The target was an SMI1/KNR4 family protein from Gammaproteobacteria.

Target sequence: MSWIDQVTFDNKEEPLTEAELEHAKGFLAKPLTENEIEALEDLCRVTGEIDFRSWELPDYILPNEYIDLLKYSRSGLLRKGEREFGFFGIEEIRDYYLRYMFPEYQPGAIPIGFNGGGVFYAYDLRNIELGAPIIAVSSGALDWEDSIVLGRTLEEVFSKKTNIEDEM

Starting minibinder sequence: MRRKLTYREIVDILVNKYGIERSYAVKAVILLFLEVDELSEEAVEKLKRFLRLPKNPKGRKAIKAFIKVAEEYLGQ

The two are predicted to dock like this:
């Protein structure tokens, strides 16, 4: 039985198509666009502390379970008891990844959603040979030291129904 | 209306008045202003919520100092 049948799914949208998924290949590694550069400069102006033009943008690959989720709904809100997960589509993943400066503050973390209270769900892709666990980290304190592991798969994460903030 | 502080001005206050390491001051300022537009009561509430969750001591110190900066600003 799919774990998706055990959650409440709000804001279900049309699935991503195979063509859309193919078009999105390499989306995390694409060079910064002019609009992305402008947004980052607006955040970093006058400080001079962050050289975002020097960021390495590795070709991180989303786990197959997440691709399967996008084939079910291109975005949405999952709930199980007190556990909430507003998951991101492809464009939102890249947007949050860059705007929250994950390449700078938490390399290897790929944000995939919010809990509705300022906590990111993210994949830990630092050691893909060992797996791609899902972690939680506060949007105000992006740091591996302040992150916790929620589970090794989305199914494991949603085997619980507690508020993820209670585990942090 | 009080004059809006720039990000740089806030970072400089955190570093110079409160002794916060600049990298942690910059991080706290950037991450707050991704979620709010200005120093306001909402901003103070966000900072207090950020401080609630586990984090390293340097990050906590920066957020505590930022709360003081924001409260001083609002009290003008």
């Amino acid at each position: 039985m799919s774990w998706i049948d055990q959650v409440t799914f709000d804001n279900k949208e049309e699935p991503l198509t195979e063509a859309e998924l193919e078009h999105a290949k390499g989306f995390l590694a694409k060079p910064l666009t002019e609009n992305e550069i402008e947004a980052l400069e607006d955040l970093c102006r006058v400080t001079g502390e962050i050289d975002f033009r020097s960021w390495e943008l590795p070709d991180y690959i989303l786990p197959n379970e997440y691709i399967d989720l996008l084939k079910y709904s291109r975005s949405g809100l999952l709930r199980k008891g007190e556990r909430e997960f507003g998951f991101f589509g492809i464009e939102e993943i890249r947007d949050y990844y860059l705007r929250y400066m994950f390449p700078e503050y938490q390399p290897g973390a790929i944000p995939i959603g919010f809990n509705g209270g300022g906590v990111f769900y993210a994949y830990d892709l630092r050691n893909i040979e060992l797996g791609a666990p899902i972690i939680a980290v506060s949007s105000g304190a992006l740091d591996w030291e302040d992150s916790i592991v929620l589970g090794r798969t989305l199914e494991e994460v949603f085997s619980k129904k507690t508020n993820i903030e209670d585990e942090m | 209306m009080r004059r809006k502080l720039t990000y740089r001005e806030i970072v400089d206050i955190l570093v110079n008045k409160y002794g916060i390491e600049r990298s942690y001051a910059v991080k706290a300022v950037i991450l707050l202003f991704l979620e709010v537009d200005e120093l306001s009561e909402e901003a103070v509430e966000k900072l207090k919520r950020f401080l609630r969750l586990p984090k390293n001591p340097k990050g906590r110190k920066a957020i505590k100092a930022f709360i003081k900066v924001a409260e001083e600003y609002l009290g003008q």

All structures and outcomes described here were computed predictions, and none was tested at the bench.

The first mutant was R8H, in helix 1 of the binder, where the arginine lay against target V46. Of the two, the starting design and the mutant, the better predicted binder was the starting design, which remained the current lead. The histidine kept the V46 contact and even hydrogen-bonded to its backbone, so the local contacts did not explain the decline. Elsewhere, binder R49 lost its salt bridge with target E165, which may have contributed.

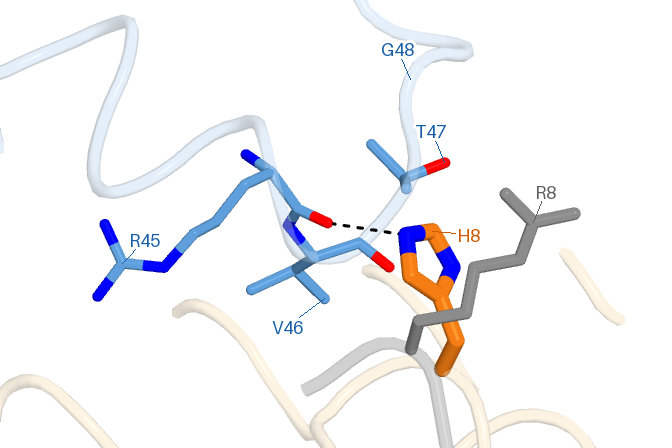
R8H beside target R45, V46 and T47, with the old side chain in gray, the new one in orange and target residues in blue. Only one of the repeated predictions is pictured each time, with dashes for its possible hydrogen bonds; some don't hold up in repeat predictions, and the text doesn't count them.

L34V shortened a helix 2 side chain that nestled against target L43, R99 and Y100. In the modelled complex, the mutant bound far less favorably than the current lead. Valine reached the same neighbors, but binder F50 came away from target G140, and binder L53 from target M168. Perhaps the shorter, beta-branched residue could keep its contacts only by shifting how the binder sat.

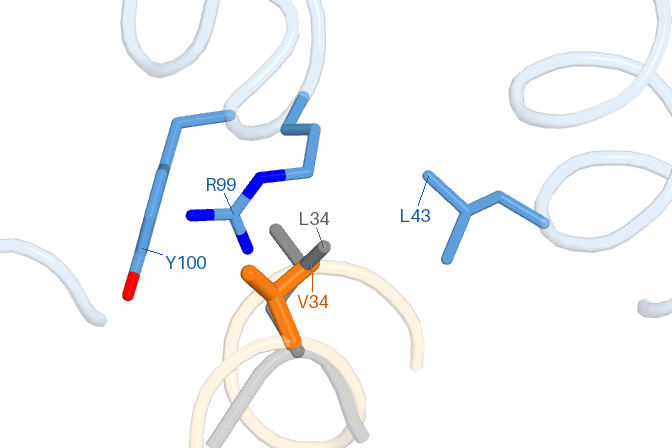
L34V with target L43, R99 and Y100.

N56G removed the side chain of a binder loop residue that hydrogen-bonded to target D143, rested on E145 and made a backbone hydrogen bond to D146. The prediction was a severe impairment. The mutant could not be placed reliably on the target, so there were no new contacts to read. Losing the amide while loosening the backbone probably unfastened the loop from this acidic stretch.

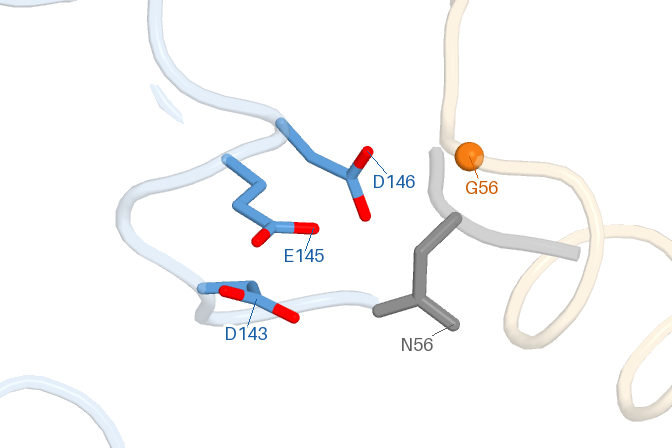
N56G with target D143, E145 and D146.

I30F put an aromatic ring on binder helix 2, where isoleucine had touched target M101. Between this mutant and the current lead, the lead was by far the better predicted binder. No dependable binding arrangement emerged, and I suspected that the space beside M101 was too tight for a rigid phenyl ring.

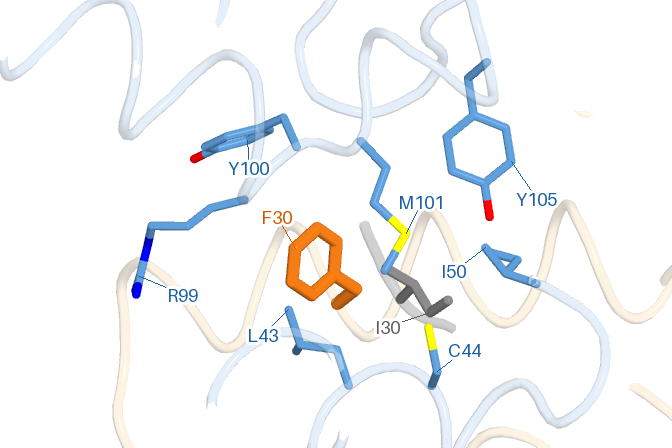
I30F among target L43, I50, Y100, M101 and Y105.

E35P replaced the helix 2 glutamate that hydrogen-bonded to target Y100 and S139. Computed binding was much less favorable than for the current lead, and the mutant's position on the target was uncertain. Proline lacks both the carboxylate and the backbone NH that a helix relies on, so it may have removed the polar contacts and distorted the helix at once.

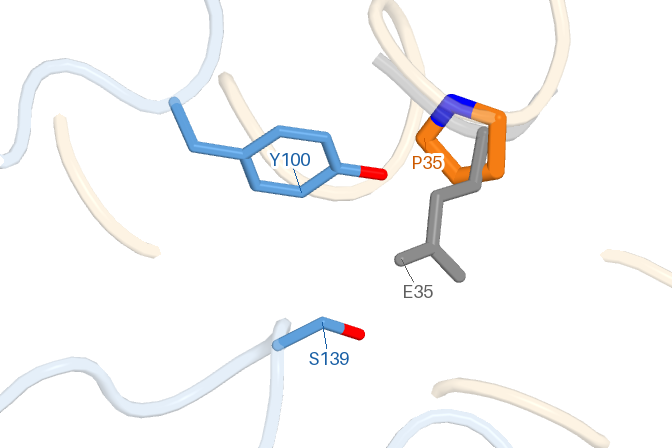
E35P laid onto the earlier design's pose, with target Y100 and S139.

L53F enlarged a residue in binder helix 3 that sat against target S138 and M168. The calculation pointed to an improvement, and this mutant became the current lead. Phenylalanine retained both partners and also reached target V119 and E165, while binder L31 picked up target Y100 and Y105. The broader packing, partly on nonpolar valine and methionine, apparently outweighed binder R49 losing its hydrogen bond to the target G117 backbone and its salt bridge with E165.

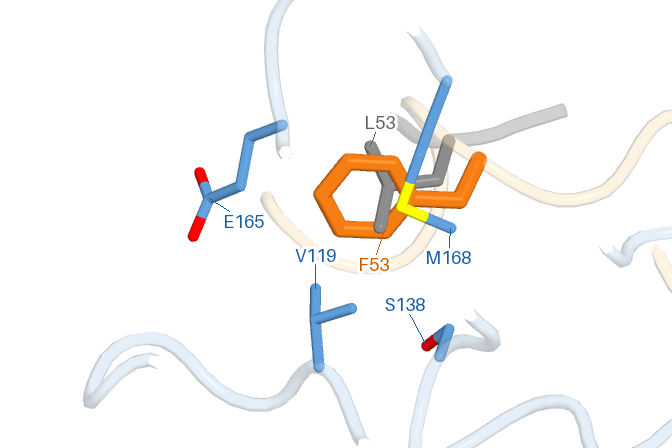
L53F with target V119, S138, E165 and M168.

On the L53F background, Y7P replaced a helix 1 tyrosine that leaned on target V46. Neither the mutant nor the current lead was clearly the better predicted binder, so the tyrosine stayed. Proline still touched V46; binder R49 recovered its bond to target G117, and binder L31 lost target Y105. The ring seemed dispensable, and proline was plausibly tolerated because it lay near the start of the helix.

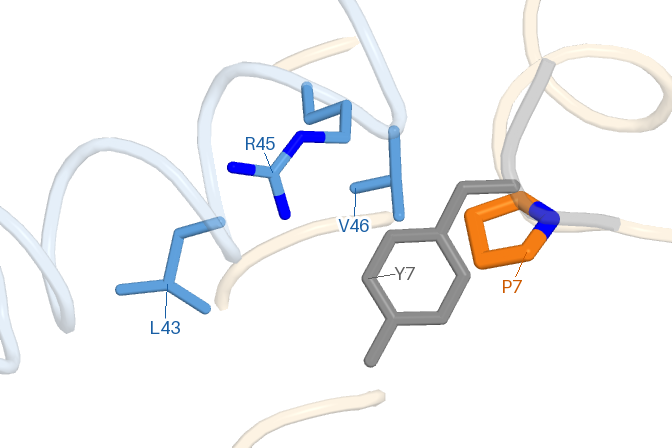
Y7P with target L43, R45 and V46.

V26N introduced an amide on helix 2, where the valine in the current lead contacted target T47. In the modelled complex, the mutant bound about as favorably as the lead, and it was not carried forward. Asparagine touched target T47 and E49, and binder R49 regained target G117 and E165. Against that, binder R8 lost a hydrogen bond to the target R45 backbone, and binder L31 lost target Y100. These changes may simply have cancelled.

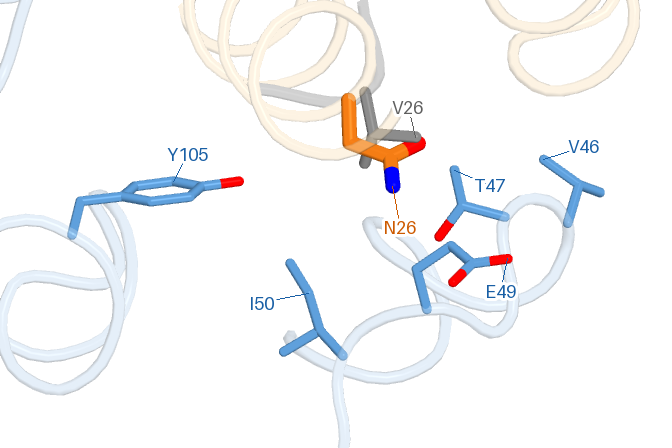
V26N with target V46, T47, E49 and I50.

E35R reversed the charge of the helix 2 glutamate, which now lay against target Y100 as well as hydrogen-bonding to it and to S139. The predicted effect was an impairment. Arginine still bonded to both residues but no longer packed against the tyrosine. Binder L31 also lost target Y100 and Y105, and new contacts from binder K27 and L31 to target A141 evidently did not compensate. The longer, positive side chain probably satisfied the hydrogen bonds at the expense of the surrounding fit.

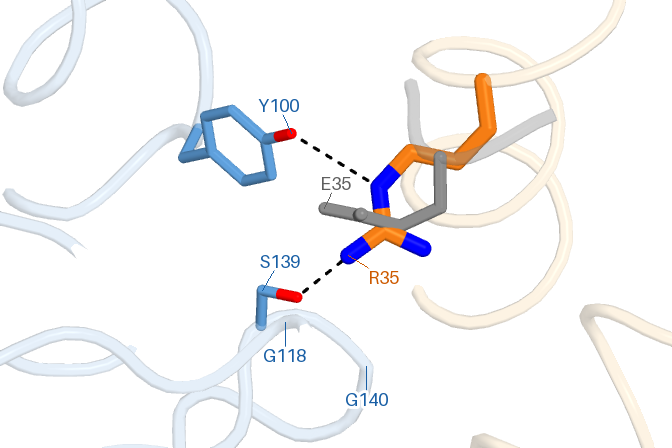
E35R with target Y100, G118, S139 and G140.

E35D kept the negative charge facing target Y100 and S139 but shortened the side chain by one methylene. Of the two designs, the current lead was expected to bind better. Aspartate made no lasting contact with the target, and binder L31 again lost target Y100 and Y105. Charge alone was therefore unlikely to be enough; glutamate seemed to have the length needed to deliver its carboxylate to those partners.

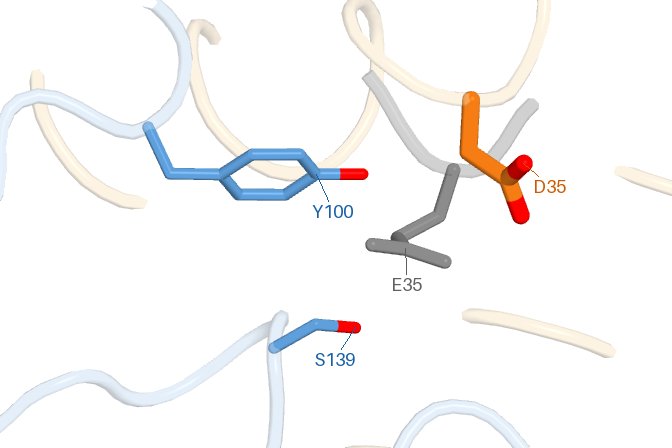
E35D with target Y100 and S139.

V26F exchanged the helix 2 valine next to target T47 for an aromatic residue. The mutant was modelled as binding far less favorably than the current lead, with no trustworthy docked arrangement. Since asparagine had been accommodated here, the likely problem was bulk, with the ring crowding the target around T47 and E49.

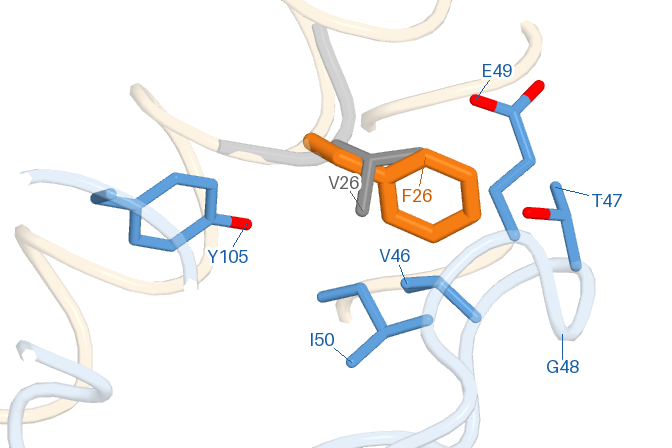
V26F laid onto the earlier design's pose, with target V46, T47, E49 and I50.

L34F placed a ring at the helix 2 position where leucine, in the current lead, pressed against target Y100. The prediction was a large impairment, and the binder found no well-defined seat on the target. Taken with L34V, this suggested a closely fitted site that suited leucine's shape, with valine too short and phenylalanine too large.

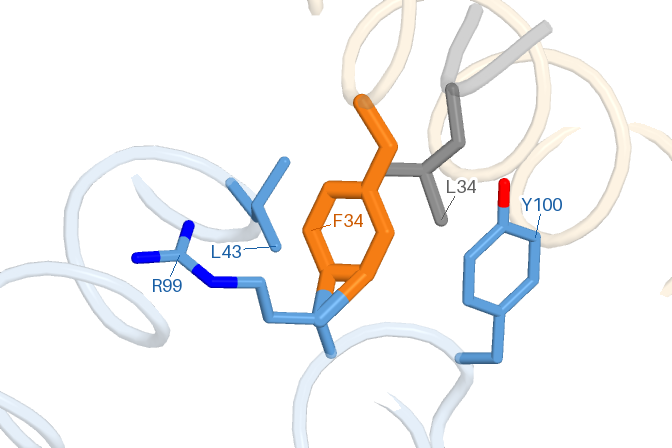
L34F with target L43, R99 and Y100.

R8D reversed the charge of the helix 1 arginine, which in the current lead hydrogen-bonded to the backbone of target R45. Of the pair, the mutant was the better predicted binder, making R8D+L53F the current lead. Aspartate tucked against target V46 and T47 and hydrogen-bonded to both the backbone and side chain of T47. Binder Y7 also gained target R45, and binder I30 gained target I50. Because histidine had fared worse here, albeit on the starting background, the benefit more likely came from a short carboxylate engaging T47 than from merely removing arginine.

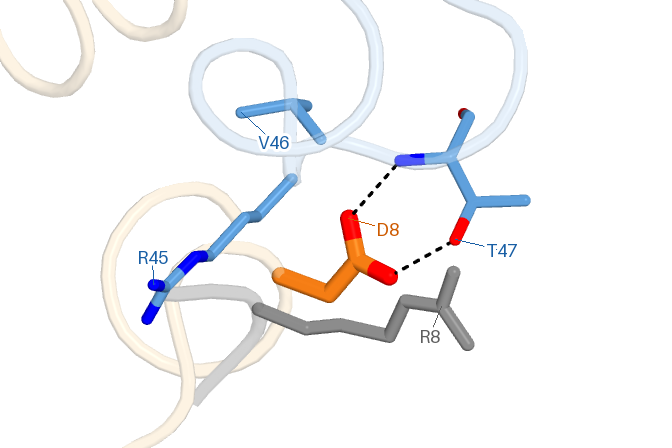
R8D with target R45, V46 and T47.

P54S changed the binder loop proline just after helix 3, which rested on target A141. In the computed complex, the mutant bound more favorably, and R8D+L53F+P54S became the current lead. Serine only grazed target A141 and D146, while binder I30 lost target V46 and binder L31 lost target Y100, so the contacts did not account for the gain. One possibility was that a less constrained backbone let the neighboring loop residues settle more comfortably.

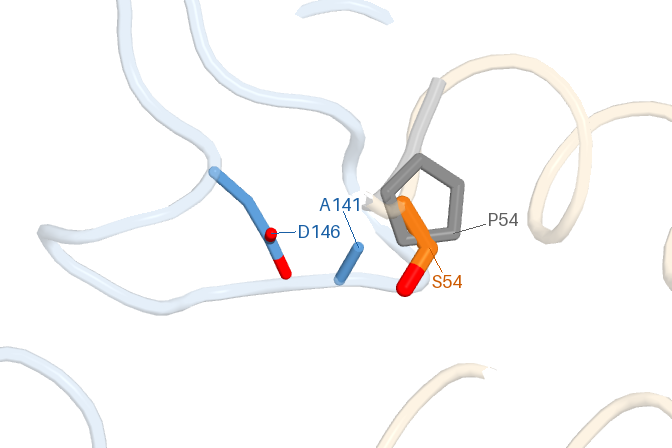
P54S with target A141 and D146.

V26T swapped a methyl for a hydroxyl on the helix 2 valine, which by then touched target T47 and E49. The prediction was a probable wash, and valine was retained. Threonine contacted target V46 and E49. Together with the asparagine and phenylalanine mutants, this implied that size mattered more than polarity at this position.

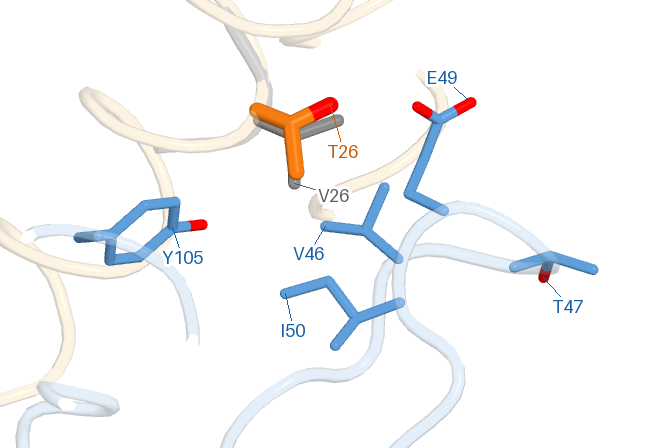
V26T with target V46, T47, E49 and I50.

The best design overall was R8D+L53F+P54S, which was predicted to bind far better than the starting design and had a confidently modelled interface.

Final binder sequence: MRRKLTYDEIVDILVNKYGIERSYAVKAVILLFLEVDELSEEAVEKLKRFLRFSKNPKGRKAIKAFIKVAEEYLGQ

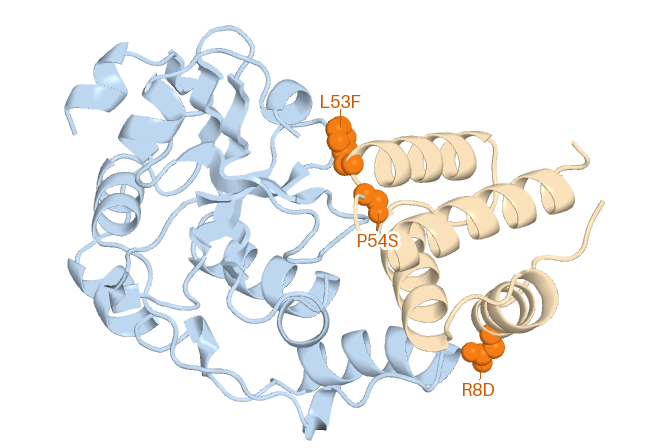
The whole final complex, with the target in pale blue, the binder in pale orange and the side chains that differ from the start as orange spheres.

Taken together, the predictions favored a binder built around a closely fitting helix 2. Its core was medium-sized and aliphatic: binder I30 against target T47 and M101, and binder L34 against target L43, R99 and Y100. Beside them, binder position 35 preferred glutamate for reaching target Y100 and S139. Binder K27 and L31 both contacted target Y105 and L142, and binder R49 bonded to target G117 and E165, but none of these was varied, so their preferences remained unknown.

Around that core, the predictions favored aspartate at binder position 8 to hydrogen-bond with target T47, and phenylalanine at binder position 53 to cover target S138, E165 and M168. In the binder loop, they favored serine over proline at 54 and keeping asparagine at 56, against the acidic target residues D143, E145 and D146. Binder position 26 accepted small side chains, polar or not, and position 7 tolerated the loss of its ring. The binder substitutions to avoid, by these predictions, were phenylalanine at 26, 30 or 34, valine at 34, proline, aspartate or arginine at 35, histidine at 8 and glycine at 56.